# Side-chain changes in a minibinder against Cu-Zn superoxide dismutase

The target is superoxide dismutase [Cu-Zn] from Alphaproteobacteria.

Target sequence: MRYLTILPLAMAGMLGACATSGAGGGAEPPAPAATTASVALAGPDGASLGSATLTQLDGGVRVAVEGQGLPPGAHGLHLHMVGLCEGPGFVSAGTHWNPTHMVHGKDAQGGPHWGDLPNLIVGTDGAGRVEATIPGARLTGGDNPLIDADGAALVVHASPDDYRTDPTGNSGGRIACGVVVPN

Starting binder sequence: QRRRRYFEWDELTPEQKEVFKEFLRELERRGKAFFDTPENYDEYLEEFDRYANERGVKIEWHYR

Computed backbone of the complex, before any changes:
């Protein structure tokens, strides 16, 4: 067991390995844990199709997505379990992020995946916005962080997520992808 | 009739994960899409099982 130096407050009678604000114990400092992450969404041809910001909250991860240059209509929107966006199919991103071992869809018995986000609704101007919070999730750290050794990707699909059909919500092909990059 | 197979990503070993990622790159190179329909998803998981077995890697499948 390693001892960590912890501050915040070494009061009289408190002794032990504590992390201090601003200092770790002993070796090279650990890499900072990410409290935010960014996504640059791109199509198979590399065109910019929007962005997202992920924010660590006390009780989960907030995901704010902004699409542009997309076809009008509803689009399935998911976090995928591999941080690779190799085109043209974005197959490399793998399947939906699912550390809780659930089935697909918020309307399904035993759903949703943690990676199952609300549809991105795109207007006739090609733009859309959506925000959701994934309760209990972490960007880094904890038992099943979004950004682990395999990374993660955000994927926009061609068709709407029906919110109930395992394993994918019948969302169709992948039309935009971006790797989740810790800030 | 068989129920549908699936795997849990966090239950895979690093070796199993790497074989899956290699399989996905191979699908992309062949011009295959990983389709988001139940039928195509099941087809590609069957293909993944064969791909892994050919490389001496066993996947512990779940069914539902």
């Amino acid at each position: 067991m390693r001892y960590l130096t912890i501050l915040p407050l070494a009061m009289a009678g408190m002794l032990g390995a504590c992390a201090t604000s601003g200092a770790g114990g002993g070796a090279e400092p650990p890499a900072p844990a990410a409290t935010t992450a960014s996504v640059a969404l791109a199509g198979p041809d590399g065109a910019s199709l929007g962005s997202a910001t992920l924010t660590q909250l006390d009780g989960g991860v907030r995901v704010a997505v902004e699409g542009q240059g997309l076809p009008p209509g509803a689009h399935g929107l998911h976090l995928h379990m591999v941080g690779l966006c190799e085109g043209p199919g974005f197959v490399s991103a793998g399947t939906h992020w699912n550390p809780t071992h659930m089935v697909h869809g918020k309307d399904a018995q035993g759903g949703p995946h943690w990676g199952d986000l609300p549809n991105l609704i795109v207007g006739t101007d090609g733009a859309g916005r959506v925000e959701a919070t994934i309760p209990g999730a972490r960007l880094t750290g904890g038992d099943n962080p979004l950004i682990d050794a395999d990374g993660a990707a955000l994927v926009v699909h061609a068709s709407p997520d029906d919110y109930r059909t395992d394993p994918t919500g019948n969302s169709g092909g992948r039309i935009a992808c971006g790797v989740v990059v810790p800030n | 009739q068989r129920r549908r197979r699936y795997f849990e990503w966090d239950e895979l070993t690093p070796e199993q994960k790497e074989v899956f990622k290699e399989f996905l790159r191979e699908l992309e190179r062949r011009g295959k899409a990983f389709f988001d329909t139940p039928e195509n998803y099941d087809e590609y998981l069957e293909e993944f099982d064969r791909y892994a077995n050919e490389r001496g890697v066993k996947i512990e499948w779940h069914y539902r």

All structures and binding effects described here are computed, and however plausible, none has been measured.

## Leu27Phe and Ala33Ile

Predicted affinity decreases with Leu27Phe and Ala33Ile. Binder Leu27, in the first helix, packs against target Val91, a contact the bulkier phenylalanine does not maintain. Loop position 33 only grazes Val91 with either side chain.

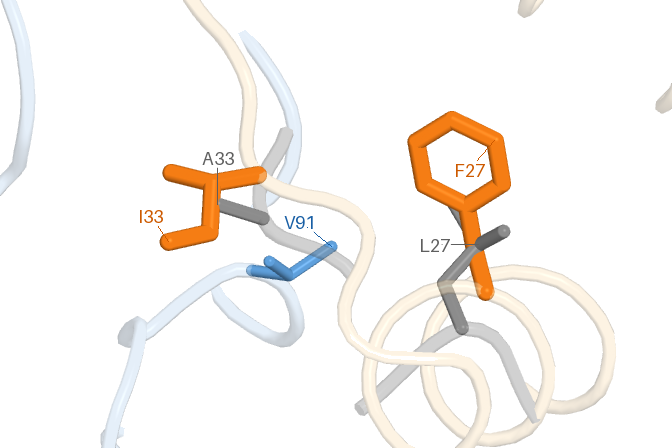
Ala33Ile and Leu27Phe beside target Val91, with old side chains gray, new ones orange and target residues blue. In every panel, a dashed line is a polar contact in that particular model; only those that persist from model to model count as bonds in the text.

## Arg25Asn, Leu27Phe and Asp36Glu

Combining Arg25Asn, Leu27Phe and Asp36Glu sharply decreases predicted affinity, leaving no reliable binding mode. In the starting binder, helical Arg25 forms a salt bridge with target Glu86, which neutral asparagine cannot do. Binder loop residue Asp36 engages target His157, Thr168 and Arg174, and glutamate may be too long for that arrangement.

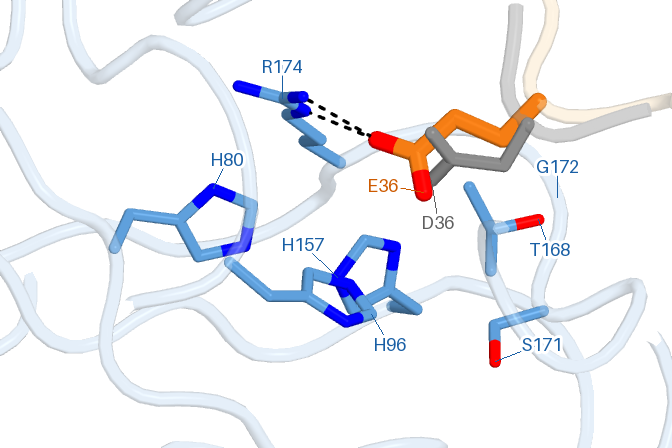
Asp36Glu among target His157, Thr168 and Arg174.

## Phe7Ile, Glu8Ala and Asp36Leu

A large decrease in predicted affinity follows Phe7Ile, Glu8Ala and Asp36Leu, and the binder's placement becomes uncertain. Among these loop residues, Phe7 only brushes target Met81, while Glu8 rests on target His101. Leucine at 36 lacks the carboxylate that pairs with target Arg174, plausibly the greatest cost.

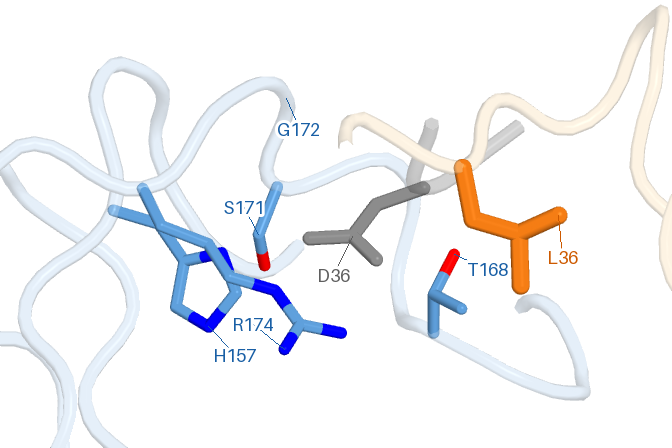
Asp36Leu, overlaid on the earlier pose, near target His157 and Arg174.

## Asp10Asn and Tyr41Trp

With Asp10Asn and Tyr41Trp, predicted affinity decreases steeply. Binder loop position 10 trades its packing and hydrogen bond with target His101 for a hydrogen bond to target Asn144. In the second helix, Trp41 covers target Thr95 and Pro167 as tyrosine did. These modest differences do not readily explain so large a drop.

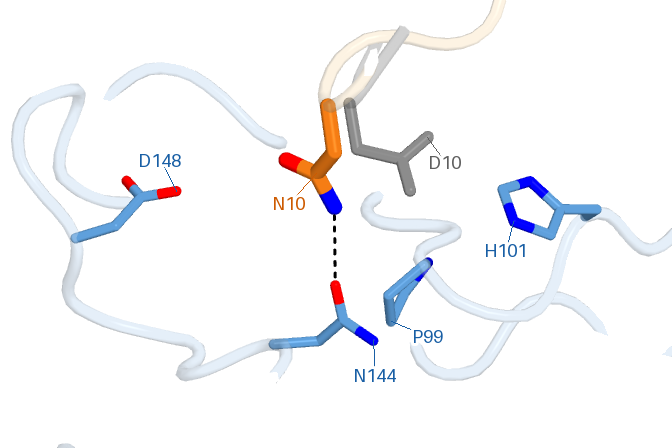
Asp10Asn near target His101 and Asn144.

## Phe34Tyr and Arg64Tyr

This candidate, carrying Phe34Tyr and Arg64Tyr, shows a decrease in predicted affinity. Binder loop position 34 moves from target Val91 and Thr95 to Gly172 and Gly173, perhaps because the added hydroxyl suits the first site poorly. At the binder's C terminus, tyrosine gives up arginine's packing on target Val103 and salt bridge with Asp166.

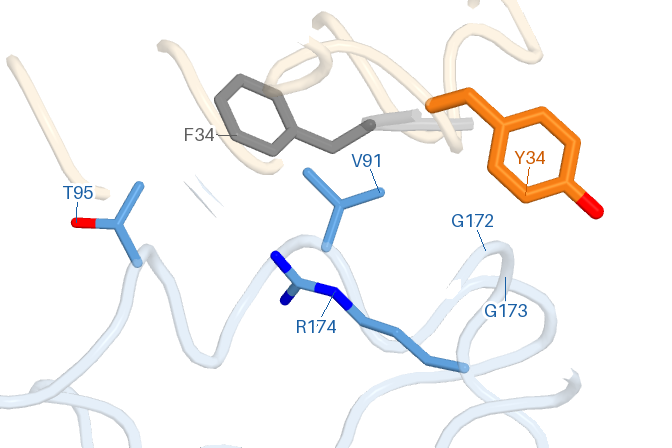
Phe34Tyr with target Val91, Thr95, Gly172 and Gly173.

## Glu8Tyr and Glu26Asp

Predicted affinity increases with Glu8Tyr and Glu26Asp, and both are carried forward in the best design so far. Binder Tyr8 lies against target His101 as glutamate did, but its ring may offer the histidine a broader surface. Helical position 26 has no lasting target contact before or after. The binder also shifts, and neither change can be credited alone.

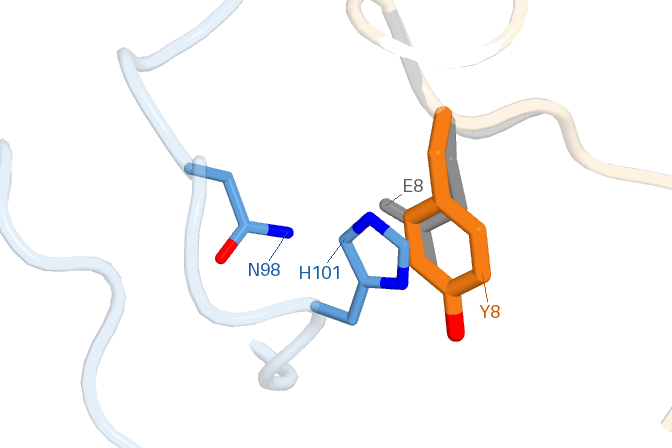
Glu8Tyr beside target Asn98 and His101.

## Trp9Lys and Tyr41Trp

Trp9Lys with Tyr41Trp leaves predicted affinity essentially unchanged, so neither is adopted. Binder loop residue Trp9 packs against target Met81, Val82 and Asp150 and hydrogen-bonds to the last. Lysine loses Val82 but forms salt bridges with target Asp148 and Asp150 and a hydrogen bond to the Met81 backbone, so charge may compensate for lost packing. Binder Trp41 additionally reaches target Thr168 in a shifted pose.

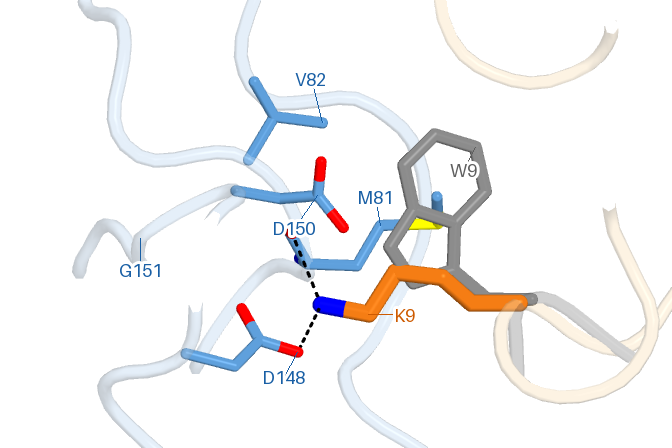
Trp9Lys near target Met81, Val82, Asp148 and Asp150.

## Asp10Asn, Glu18Arg and Tyr41Trp

Together, Asp10Asn, Glu18Arg and Tyr41Trp increase predicted affinity, and all three join the best design so far. Binder Asn10, whose amide can both donate and accept, hydrogen-bonds to target His101, Asn144 and the Pro99 backbone. Trp41 stays on target Thr95 and Pro167, and helical position 18 remains without persistent contacts. As the pose shifts, binder Phe34 gains target Arg174, while Phe35 and the Asp36 backbone engage target Gly172.

Asp10Asn and Tyr41Trp fared badly in the starting binder, so their effect appears to depend on Arg18, the changes at 8 and 26, or both.

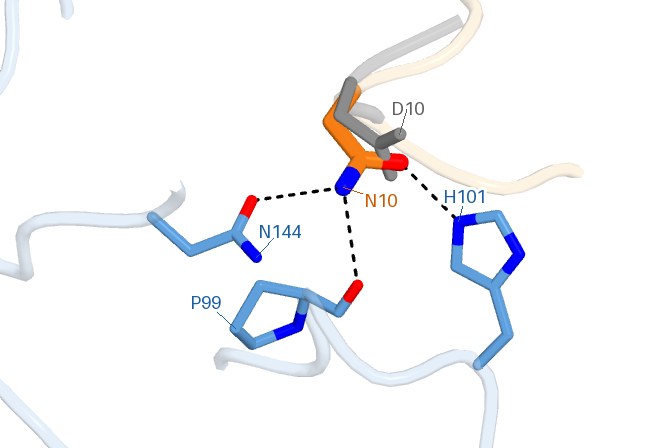
Asp10Asn with target Pro99, His101 and Asn144.

## Arg25Lys and Glu28Trp

Arg25Lys and Glu28Trp bring a large decrease in predicted affinity, with no dependable pose. Binder Glu28, in the first helix, nestles against the target's Gly87–Val91 loop and hydrogen-bonds to the backbone of Gly89, Phe90 and Val91. Tryptophan cannot accept those bonds, which probably matters more than the charge-preserving change at 25.

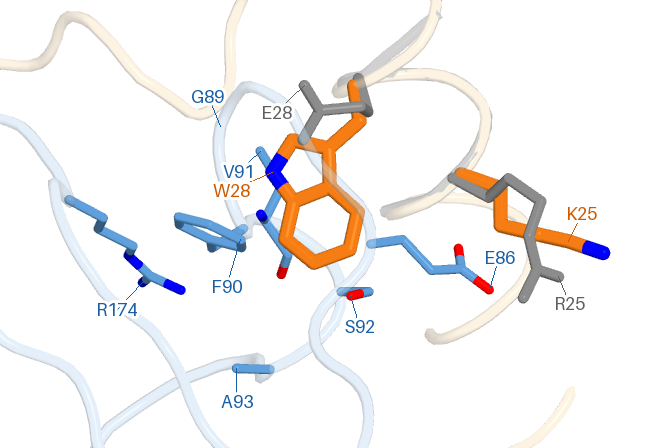
Glu28Trp and Arg25Lys, overlaid on the earlier pose, near target Glu86 and Gly89–Val91.

## Trp9Lys and Phe35Pro

Predicted affinity holds steady with Trp9Lys and Phe35Pro, which are not retained. Binder Lys9 again pairs with target Asp148 and Asp150, and Pro35 touches target Gly172 as phenylalanine did. New contacts from binder Tyr6 to target Asp166 may help offset Phe34's loss of target Val91 and Arg174.

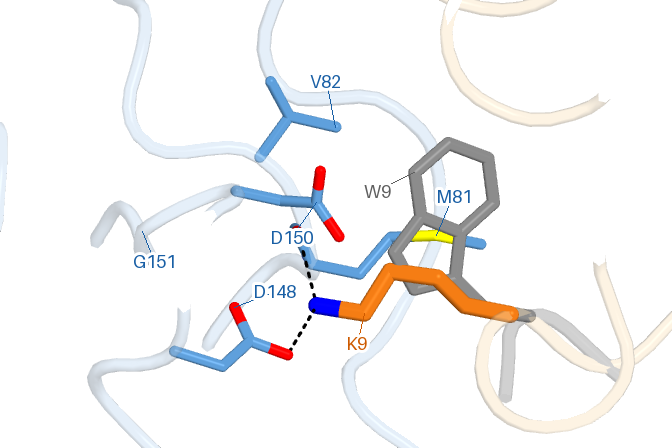
Trp9Lys beside target Met81, Asp148 and Asp150.

## Lys17Tyr and Leu24Gln

On introducing Lys17Tyr and Leu24Gln in the first helix, predicted affinity decreases greatly and the complex cannot be modelled with confidence. Tyrosine cannot replace binder Lys17's salt bridge with target Asp150. Glutamine puts a polar amide where Leu24 packs against target Val91 and Ser92. Either could be responsible.

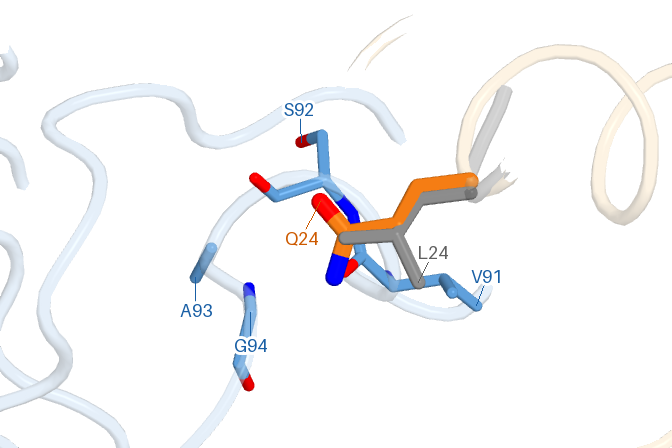
Leu24Gln, overlaid on the earlier pose, near target Val91 and Ser92.

## Leu24Tyr, Phe35His and Asp36Tyr

The candidate bearing Leu24Tyr, Phe35His and Asp36Tyr suffers a steep decrease in predicted affinity and has no convincing placement. Tyrosine may crowd target Val91 and Ser92 from position 24, and at 36 it cannot form the salt bridge with target Arg174. Histidine makes position 35, previously against target Gly172, more polar.

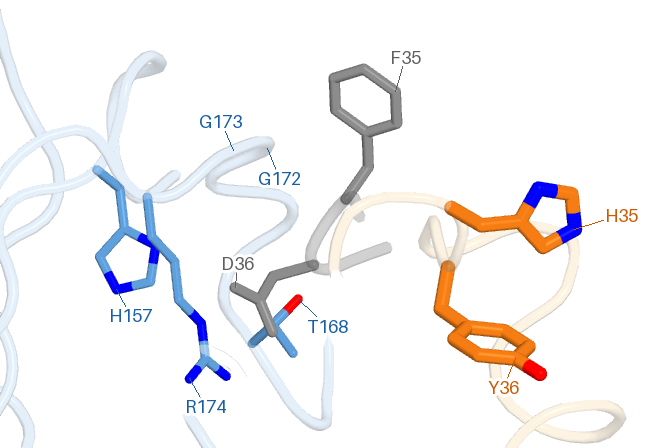
Asp36Tyr and Phe35His, overlaid on the earlier pose, near target His157, Gly172 and Arg174.

## Tyr8Ser, Trp9Met and Lys17Tyr

Predicted affinity decreases drastically with Tyr8Ser, Trp9Met and Lys17Tyr, and the pose is unresolved. Serine offers target His101 little surface. Binder positions 9 and 17 both lose the groups that bond to target Asp150, which may leave that carboxylate short of partners.

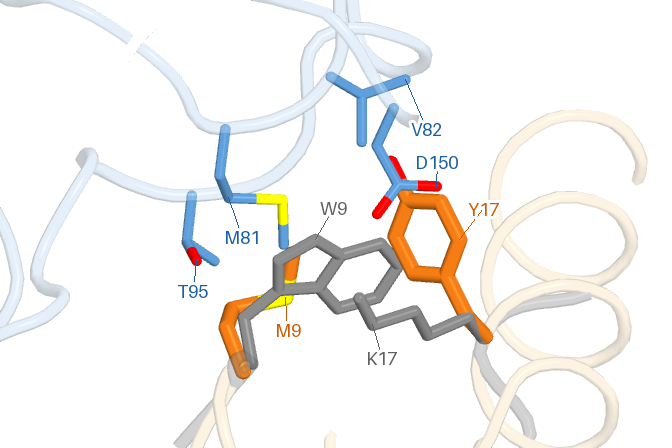
Trp9Met and Lys17Tyr, overlaid on the earlier pose, near target Met81, Val82 and Asp150.

## Trp9Lys and Asn40Gln

Pairing Trp9Lys with Asn40Gln decreases predicted affinity. Binder Lys9 makes the same salt bridges as before, and position 40, in the second helix, has no regular target contact with either amide. Binder residues 34, 35 and 36 lose packing on target Val91, Gly172 and Thr168, respectively. Since Lys9 is tolerated in other candidates, Gln40 may be disturbing this nearby loop.

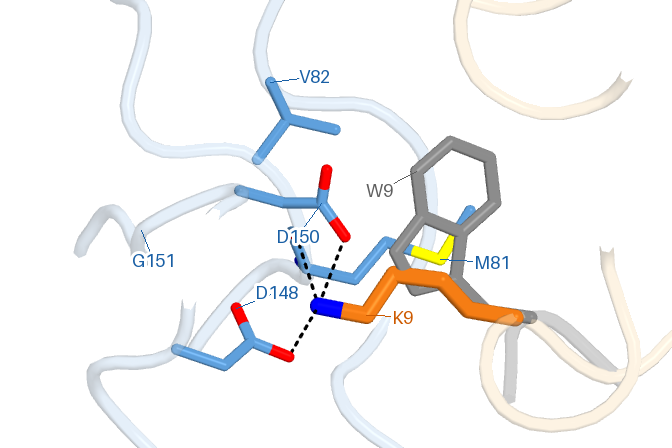
Trp9Lys with target Met81, Asp148 and Asp150.

## Lys21Arg and Glu28Arg

Lys21Arg and Glu28Arg cause a major decrease in predicted affinity, and no credible pose emerges. Binder Lys21, in the first helix, packs on target Val82 and pairs with Asp150, and arginine keeps its charge. The likelier culprit is the charge reversal at 28, which removes the acceptor facing the target's Gly89–Val91 backbone.

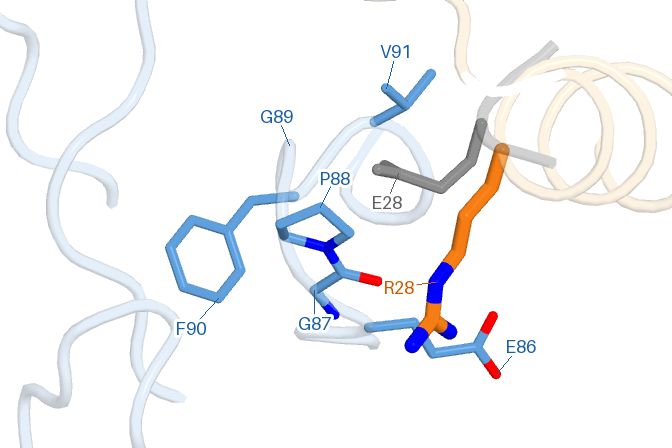
Glu28Arg, overlaid on the earlier pose, near target Gly89, Phe90 and Val91.

## Leu24Tyr and Phe35Leu

For Leu24Tyr with Phe35Leu, the decrease in predicted affinity is large and the binding mode is undetermined. Binder position 35 has already accepted proline against target Gly172, so suspicion falls on Tyr24, which may be too bulky and polar beside target Val91.

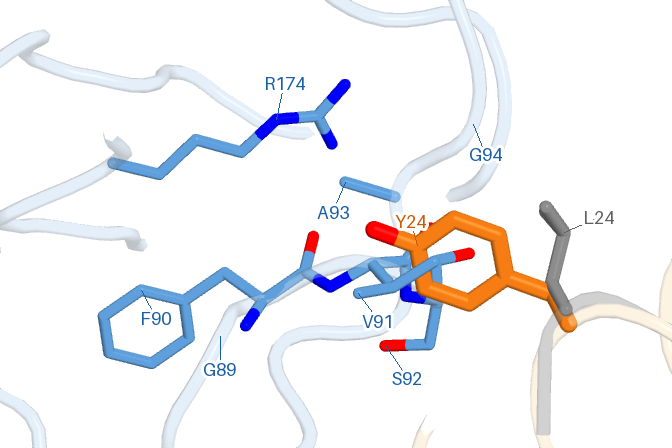
Leu24Tyr, overlaid on the earlier pose, near target Val91 and Ser92.

## Arg4Pro, Glu11Ser and Arg25His

Predicted affinity decreases with Arg4Pro, Glu11Ser and Arg25His. Binder His25 reduces the salt bridge with target Glu86 to a hydrogen bond. Pro4, in the first strand, loses a marginal contact with target Asp166. Loop residue Ser11 gives up glutamate's packing on target His101, and neighboring Asn10 loses its bonds to target Pro99 and His101.

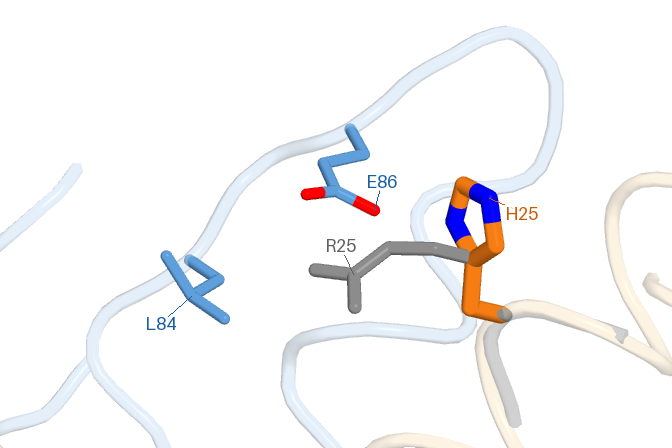
Arg25His near target Leu84 and Glu86.

## Overall best design

The overall best design carries Glu8Tyr, Asp10Asn, Glu18Arg, Glu26Asp and Tyr41Trp. Its predicted affinity is far higher than the starting binder's, and its interface is modelled with confidence.

Final binder sequence: QRRRRYFYWNELTPEQKRVFKEFLRDLERRGKAFFDTPENWDEYLEEFDRYANERGVKIEWHYR

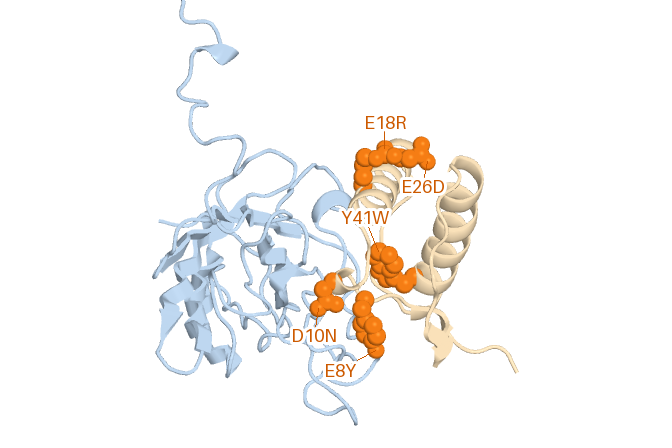
The final complex, with the target pale blue, the binder pale orange and changed side chains as orange spheres.

## What the predictions favor

Because changes come in groups, the preferences at single positions are inferred. The predictions favor two acidic binder anchors: Glu28 against the target's Gly89–Val91 backbone, and the short Asp36 beside target His157 and Arg174. Positive charges at binder positions 17 and 21 suit target Asp150, as Arg25 suits target Glu86 and Arg64 suits target Asp166. Position 9 can serve target Met81 and Asp150 with tryptophan or, in some settings, lysine.

Target Val91 appears to prefer nonpolar binder partners, notably Leu24 and Phe34. Around target His101, the favored binder set is Tyr8, Asn10 and Glu11, while an aromatic residue at 41 covers target Thr95 and Pro167. Asn10 and Trp41 are favored only alongside the other retained changes.

The predictions argue against replacing either acidic anchor, removing the charge at 17 or 25, placing a polar or bulky side chain at 24, or enlarging Leu27.